# Reading a nanobody interface on CheA, one mutation at a time

The target is the chemotaxis protein histidine kinase CheA from Rhodobacterales, possibly a single domain of it.

Target sequence: MIEHQKDLSYDDRIAQVRKRFIHTLKDRLDDVLNVVQGEPESSGGETHVRKVHRLLHDMSGNAAMLELDTIEQIVRKGVDIAEHVDTTGADLTQTQITALEAIIQDAHAAAAQLREHYSTL

Starting nanobody, numbered sequentially along the chain: QVQLVESGGGLVQAEGSLRLSCLVSGDTSRILIMGWYRQAPGKQREFVARIYSSGSIDYADSVRGRFTISKDNSKKTLYLQMGSLQPEDTAVYYCRLGSVLSYWGQGTQVTVSS

Predicted starting complex, target first:
């Protein structure tokens, strides 16, 4: 048993946050895929690329905080692609869309493994 | 259960080459990431190269153009071809596999002499 700061309430809170995050992953990834494959947003405000970047960055940040290294690294690659395109002001190219689709597929596989692992504990 | 055995480290002169191997045993069907890290004396472990199950590859800027990561699925082996080696590349090199958990090898020493 690992003792850290001798605060079991802290460990319980982290476990609850981790479980909740894992349960949201499929929907989060589906949302990002829809944005990646969808038409540019016409309502103003946030650009299509900025939305992809934001959704992936939020997911990457949560995964990092929860020490879910594998899915964090997979999503981080997508963050890097979206961030690069966003800072140049360009739209995603077809090559970048294909790369993001592959990353999202890998992330789905990681998410499924996490659901399996934490649902049987 | 997954086990990793690195090999191919050693002493090499500057501008030389080495090829590191990481032999993977056990069930690899759930591995999503394979990569190399290194740790020089007194420094934090740092990323070197990574290959994703999708086939995408990342390199640290310090090794881009000099190192090549590859894998041979039939041999369950991950490789790191290191060229144009410099004294700053001296480190213990670690193989890492990622699934739900991370698996690490014991490391192999690479020493680049001037």
């Amino acid at each position: 048993m690992i003792e850290h700061q001798k605060d079991l309430s802290y460990d319980d809170r982290i476990a609850q946050v981790r479980k909740r995050f894992i349960h949201t992953l499929k929907d989060r990834l589906d949302d990002v895929l829809n944005v990646v494959q969808g038409e540019p947003e016409s309502s103003g405000g946030e650009t299509h690329v900025r939305k992809v970047h934001r959704l992936l960055h939020d997911m990457s940040g949560n995964a990092a905080m929860l020490e879910l290294d594998t899915i964090e690294q997979i999503v981080r690659k997508g963050v890097d692609i979206a961030e690069h395109v966003d800072t140049t002001g360009a739209d995603l190219t077809q090559t970048q869309i294909t790369a993001l689709e592959a990353i999202i597929q890998d992330a789905h596989a990681a998410a499924a493994q996490l659901r399996e692992h934490y649902s049987t504990l | 259960q997954v086990q990793l055995v690195e090999s191919g480290g050693g002493l090499v002169q500057a501008e030389g080459s080495l090829r590191l191997s990481c032999l993977v045993s056990g069930d690899t069907s759930r591995i999503l990431i394979m990569g190399w890290y290194r740790q020089a004396p007194g420094k934090q472990r740092e990323f070197v190269a990574r290959i994703y199950s999708s086939g995408s590859i990342d390199y640290a800027d310090s090794v881009r153009g000099r190192f090549t990561i590859s894998k041979d699925n039939s041999k369950k082996t991950l490789y790191l071809q290191m060229g144009s080696l410099q004294p700053e590349d001296t480190a213990v090199y670690y193989c890492r596999l990622g699934s739900v958990l991370s698996y690490w090898g014991q490391g192999t020493q690479v020493t680049v002499s001037s």

Every structure and binding outcome here is a computational prediction; no laboratory measurement was used.

## CDR2 along the helices, and the tip of CDR3

Problem: Round 1 makes two CDR2 mutations in the starting nanobody, Y52->F and S56->T. Y52 uses its side chain to hydrogen-bond the backbone of the target's Q73, and rests against I74 and K77. S56 has only a slight contact with K77. Is predicted binding lost with this pair?

Solution: No, it is gained: the double mutant is predicted to bind better and becomes the incumbent. F52 gives up the hydrogen bond but now packs against Q73, I74, K77 and I103, while T56 packs on K77 and I103. A likely reason is that the two side chains together cover more nonpolar surface. The round cannot divide the credit between them.

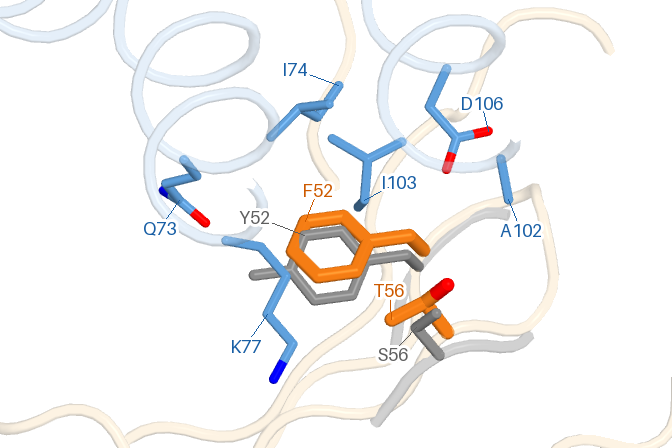
Close-up of Y52->F and S56->T with target residues Q73, I74, K77, A102, I103 and D106; the old side chains are gray, the new ones orange and the target's residues blue. Each close-up shows one of several predicted models, with close polar atoms joined by dashes; the description keeps to bonds found in a majority of the models.

Problem: Round 2 turns to CDR3 with V100->I. In the incumbent, V100 packs against the target's Q113, L114 and H117. Does the variant show enhanced predicted affinity over the incumbent?

Solution: No, the two are predicted to be comparable, and the incumbent stays. I100 touches the same three residues. The extra carbon probably adds little because it reaches nothing new.

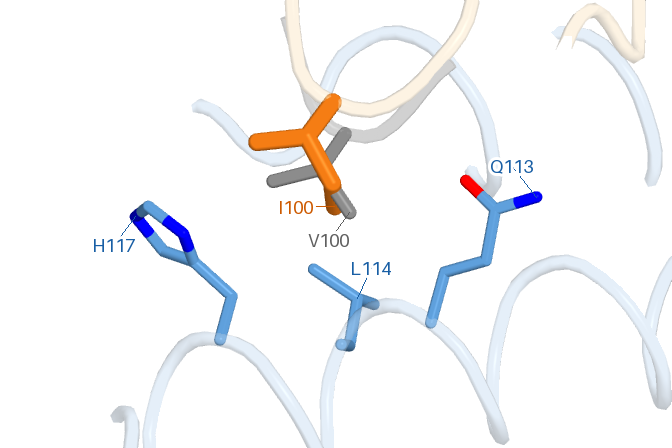
Close-up of V100->I with target residues Q113, L114 and H117.

Problem: Round 3 returns to CDR2 with S53->T and S54->Y. The side chain of S53 hydrogen-bonds the target's D106. S54 bonds D106 twice over, through its backbone and its side chain, and also packs on A102. Does the pair compromise predicted binding relative to the incumbent?

Solution: Yes, by a wide margin, and the incumbent stays. The model no longer places either residue reliably, so there are no new contacts to read. Tyrosine is far bulkier than serine and may not fit where S54 sits close to A102, but the mutations came together and the blame cannot be assigned.

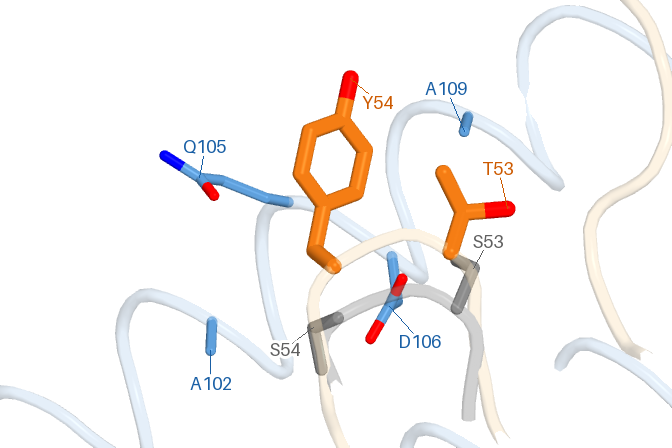
Close-up of S53->T and S54->Y with target residues A102, Q105, D106 and A109.

## CDR3 at T70, and CDR1 at Q113

Problem: Round 4 tests S99->F in CDR3. S99 hydrogen-bonds the target's T70 through its backbone. Is it correct to say that the variant is predicted to outperform the incumbent?

Solution: Incorrect; it is predicted to do far worse, and the incumbent stays. F99 has no dependable placement in the model. The large ring probably crowds a spot where the backbone runs close to the target.

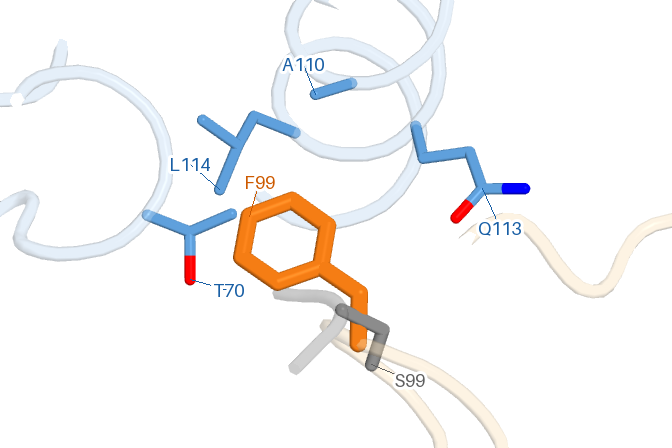
Close-up of S99->F with target residues T70, A110, Q113 and L114.

Problem: Round 5 goes the other way in size at the same position, with S99->A. The contact at stake is again the backbone hydrogen bond to the target's T70. Is predicted binding lost with this mutation?

Solution: Yes, it declines sharply, and the incumbent stays. Yet A99 keeps the backbone bond to T70, and the only listed loss is elsewhere: T56 no longer packs on I103. These contacts do not explain so large a drop.

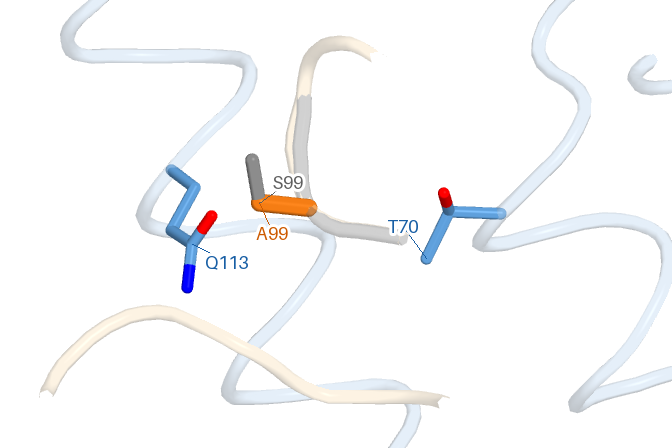
Close-up of S99->A with target residues T70 and Q113.

Problem: Round 6 moves to CDR1 with R30->T. R30 bonds the target's Q113 through its backbone, packs on that residue, and forms a salt bridge with E116. Does the variant show enhanced predicted affinity over the incumbent?

Solution: No, it is comparable, and the incumbent stays. T30 keeps the backbone bond to Q113 but loses the packing and the salt bridge, and V100 no longer packs on L114. The charge pair with E116 therefore seems to contribute little here, perhaps because the backbone bond survives.

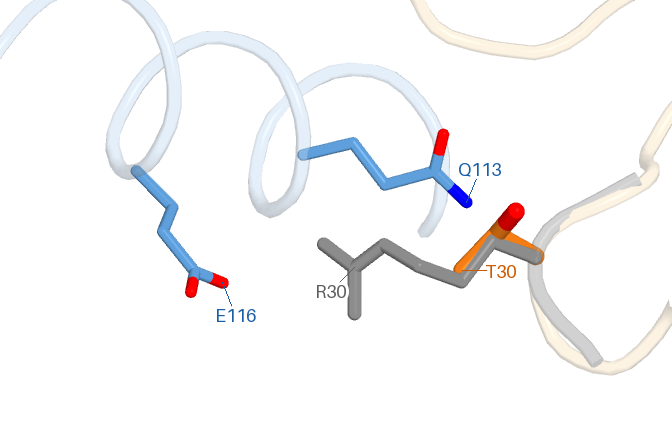
Close-up of R30->T with target residues Q113 and E116.

## CDR2 facing D106, CDR3 facing Q113

Problem: Round 7 tests S53->L in CDR2, alone this time. S53 has one contact, a side-chain hydrogen bond to the target's D106. Does the mutation compromise predicted binding relative to the incumbent?

Solution: No, it is a predicted improvement, and the L53 design becomes the incumbent. L53 makes only light contact with D106 and A109, so the contacts do not account for the gain. They do suggest that the S53 bond was dispensable, since S54 still holds D106.

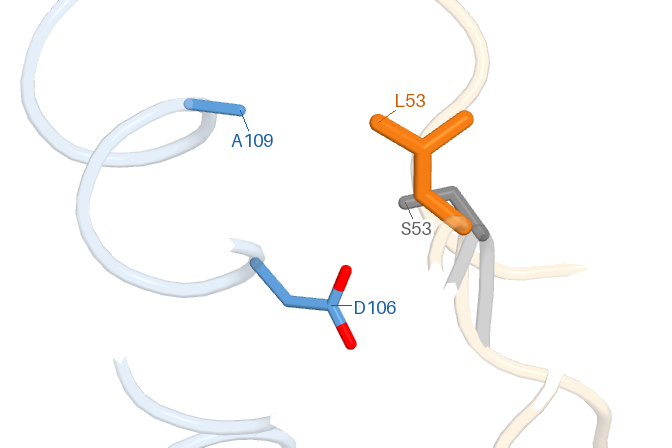
Close-up of S53->L with target residues D106 and A109.

Problem: Round 8 combines S99->A with V100->I in CDR3. S99 hydrogen-bonds the target's T70 through its backbone. V100 does the same with Q113, and also packs on H117. Is it correct to say that the pair is predicted to outperform the incumbent?

Solution: Incorrect; performance is on par, and the incumbent stays. A99 keeps its bond to T70. I100 loses the backbone bond to Q113 but packs on Q113, L114 and H117, which may balance the loss. S99->A carries no visible penalty in this company, unlike in round 5, where residue 53 was still serine.

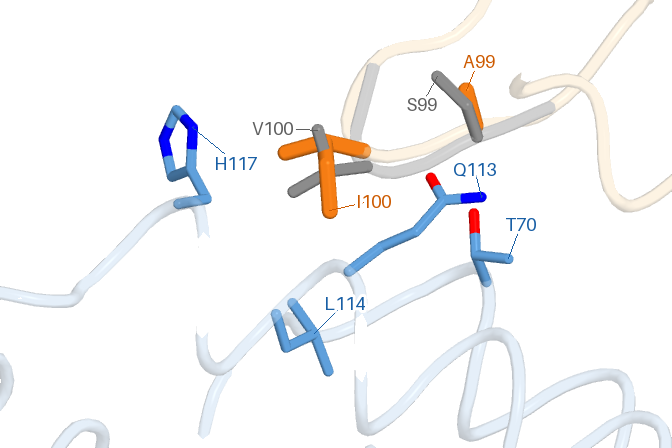
Close-up of S99->A and V100->I with target residues T70, Q113, L114 and H117.

Problem: Round 9 makes V100->I alone in the same incumbent. V100 again offers its backbone bond to the target's Q113 and its packing on H117. Is predicted binding lost?

Solution: No, it is preserved at about the same level, and the incumbent stays. I100 trades the backbone bond for packing on Q113, L114 and H117, just as in the pair. Valine and isoleucine look interchangeable here, plausibly because both are compact and nonpolar.

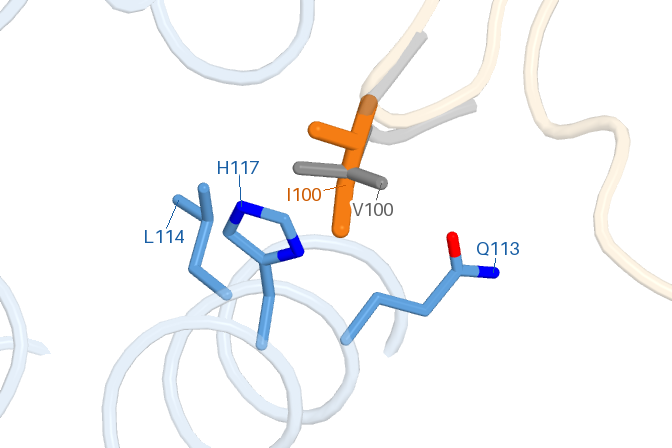
Close-up of V100->I with target residues Q113, L114 and H117.

Problem: Round 10 mutates L53->F and S54->N in CDR2. L53 lightly touches the target's D106 and A109. S54 packs on A102 and bonds D106 through both backbone and side chain. Does the pair show enhanced predicted affinity over the incumbent?

Solution: No, it is greatly diminished, and the incumbent stays. Neither new residue is placed with confidence. Both side chains are larger than those they replace, so crowding is a reasonable suspicion, though the round cannot say at which position.

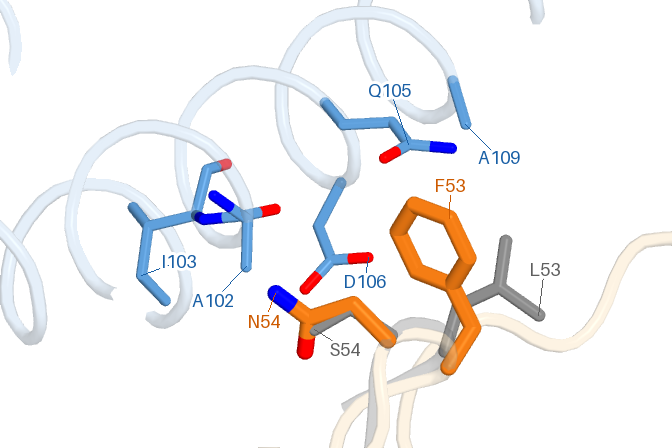
Close-up of L53->F and S54->N, laid onto the earlier design's pose, with target residues A102, I103, Q105, D106 and A109.

## CDR3 beside D69, and L32 in CDR1

Problem: Round 11 pairs G98->D with S99->A in CDR3. G98 only grazes the target's T70, while S99 bonds T70 through its backbone. Does the pair compromise predicted binding relative to the incumbent?

Solution: No, it is a predicted improvement, and the double mutant becomes the incumbent. D98 packs on T70, and A99 keeps the backbone bond. D98 also sits near D69, a like charge that would normally be unfavorable; the added packing may outweigh it. G98->D was never tried without S99->A, so the credit stays shared.

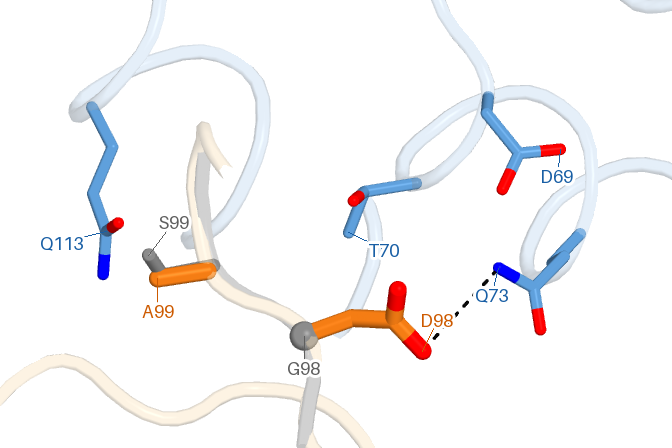
Close-up of G98->D and S99->A with target residues D69, T70, Q73 and Q113.

Problem: Round 12 tests L32->F in CDR1. L32 packs against the target's T70, A109, A110 and Q113. Is it correct to say that the variant is predicted to outperform the incumbent?

Solution: Incorrect; it is predicted to do far worse, and the incumbent stays. F32 touches the same four residues, but neighboring R30 loses its backbone bond to Q113, its packing there and its salt bridge with E116. The binder's R50 also comes near the target's R76, a like charge. The larger ring probably disturbs its surroundings.

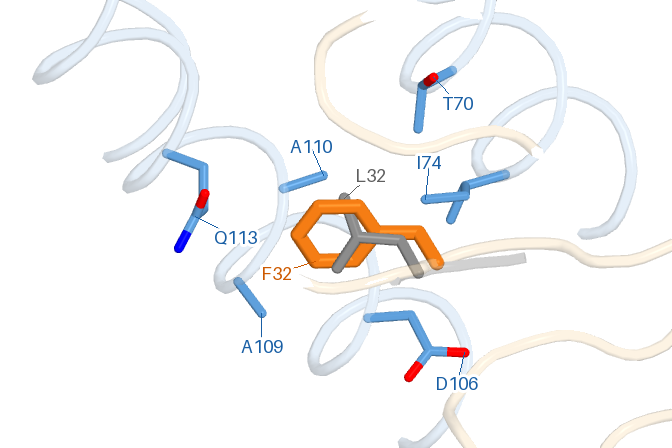
Close-up of L32->F with target residues T70, I74, D106, A109, A110 and Q113.

Problem: Round 13 mutates V100->A and S102->N in CDR3. V100 packs on the target's Q113 and H117; S102 has no steady contact. Is predicted binding lost with this pair?

Solution: Yes, it declines severely, and the incumbent stays. The whole binding pose shifts. A100 only skims L114 and H117, N102 only skims S119, and L32 no longer packs on T70. Alanine's smaller side chain may leave the Q113 and H117 surface poorly covered, but S102->N is not ruled out as a contributor.

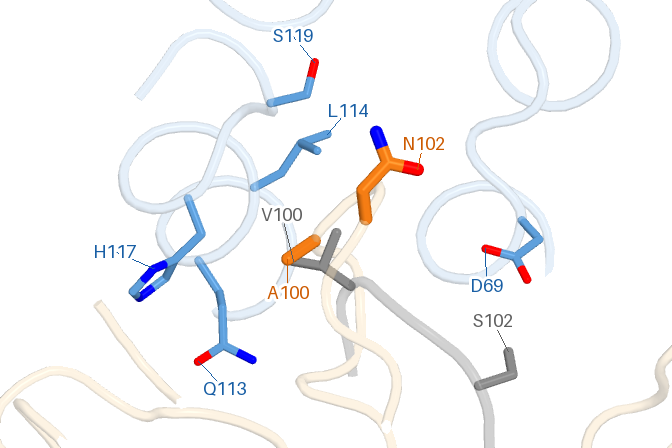
Close-up of V100->A and S102->N with target residues D69, Q113, L114, H117 and S119.

## S54 and A99, then the floor of CDR1

Problem: Round 14 pairs S54->N in CDR2 with A99->G in CDR3. S54 holds the target's D106 by backbone and side chain and packs on A102; A99 bonds T70 through its backbone. Does the pair show enhanced predicted affinity over the incumbent?

Solution: No, it is greatly diminished, and the incumbent stays. Neither residue is placed reliably. Glycine may loosen the loop and asparagine may crowd A102, but nothing here separates the two.

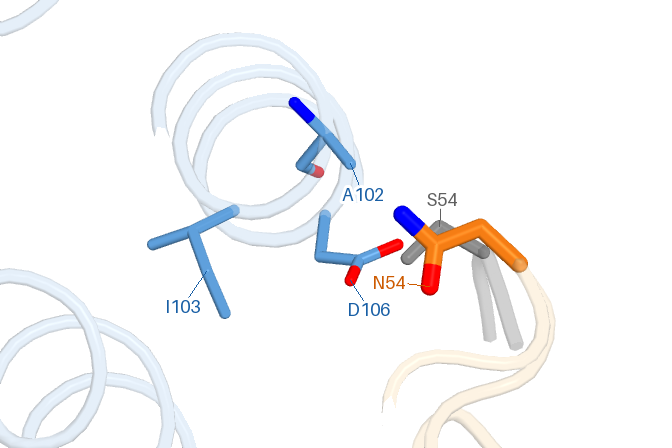
Close-up of S54->N, laid onto the earlier design's pose, with target residues A102, I103 and D106.

Problem: Round 15 tries L32->Y. L32 still packs on the target's T70, A109, A110 and Q113. Does the mutation compromise predicted binding relative to the incumbent?

Solution: Yes, heavily, and the incumbent stays. Y32 keeps all that packing and even gains side-chain hydrogen bonds to Q113 and the backbone of A109. Around it, however, R30 loses its backbone bond to Q113, I33 its packing on T70, and R50 its packing on Q73. As with phenylalanine, the bulky ring appears to cost the neighbors more than it earns.

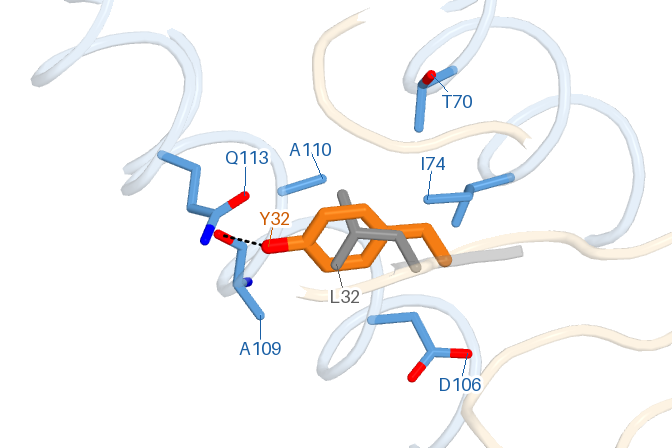
Close-up of L32->Y with target residues T70, I74, D106, A109, A110 and Q113.

Problem: Round 16 combines I33->L in CDR1 with R50->H in CDR2. I33 packs on the target's T70, Q73 and I74. R50 packs on Q73 and hydrogen-bonds it. Is it correct to say that the pair is predicted to outperform the incumbent?

Solution: Incorrect; it is predicted to bind less well, and the incumbent stays. L33 keeps only a faint touch on T70, and H50 keeps packing but not the bond. F52 also loses contact with Q73 and I103, and S54 with A102. The differently branched leucine may fit less well, but the histidine shares the blame.

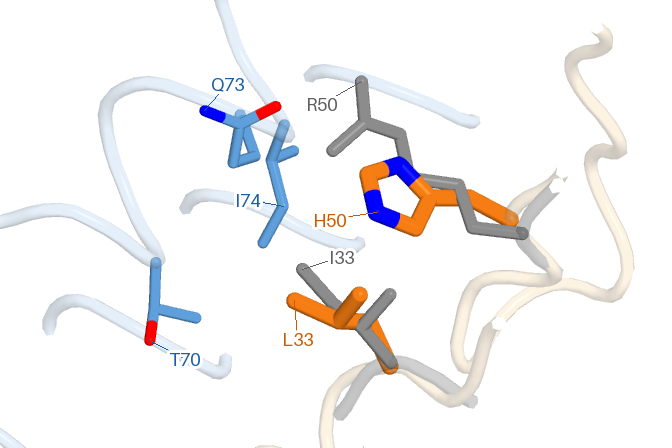
Close-up of I33->L and R50->H with target residues T70, Q73 and I74.

Problem: Round 17 pairs I33->L with D98->T. I33 packs on the target's T70, Q73 and I74; D98 packs on T70 and lies near the like-charged D69. Is predicted binding lost?

Solution: Yes, it declines, and the incumbent stays. L33 retains Q73 and I74 but loses T70, while T98 still packs on T70. Removing the like charge brings no net gain, and lost packing by L33 is one plausible reason.

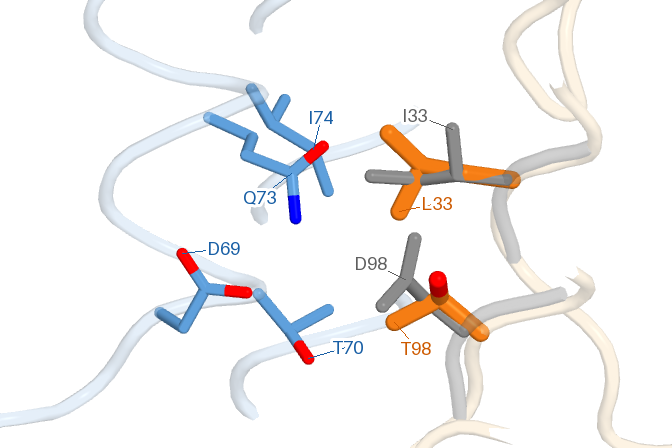
Close-up of I33->L and D98->T with target residues D69, T70, Q73 and I74.

## The final interface

The overall best is the incumbent from round 11, carrying Y52->F, S53->L, S56->T, G98->D and S99->A. It is predicted to bind far better than the starting nanobody.

Final nanobody sequence: QVQLVESGGGLVQAEGSLRLSCLVSGDTSRILIMGWYRQAPGKQREFVARIFLSGTIDYADSVRGRFTISKDNSKKTLYLQMGSLQPEDTAVYYCRLDAVLSYWGQGTQVTVSS

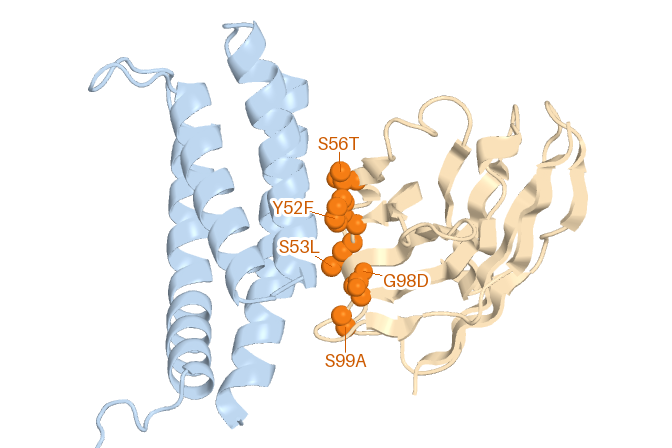
The whole final complex, with the target pale blue, the binder pale orange and the side chains that differ from the start shown as orange spheres.

## What this target wants from a binder

The predictions favor a compact nonpolar core. Position 32 wants leucine against T70, A109, A110 and Q113; both aromatic replacements fail badly there, even when they keep its contacts. Position 33 seems to prefer isoleucine, though leucine was tried only in company. Position 100 accepts valine or isoleucine, while alanine is doubtful.

In CDR2, F52 and T56 work as a pair over Q73, I74, K77 and I103. Leucine suits position 53. Keep the small serine at 54, where it holds D106 and packs on A102: every design that changes it does far worse, though always with a second mutation.

In CDR3, the backbone of residue 99 meets T70, and a small side chain is the safer choice. Phenylalanine fails, and alanine depends on its surroundings, doing well beside D98 and L53. R30 is open to change, since threonine matches it.

Above all, avoid adding bulk at tight positions, and do not judge a mutation by its own contacts alone: several of the largest predicted losses show up in the neighbors, or in no listed contact at all.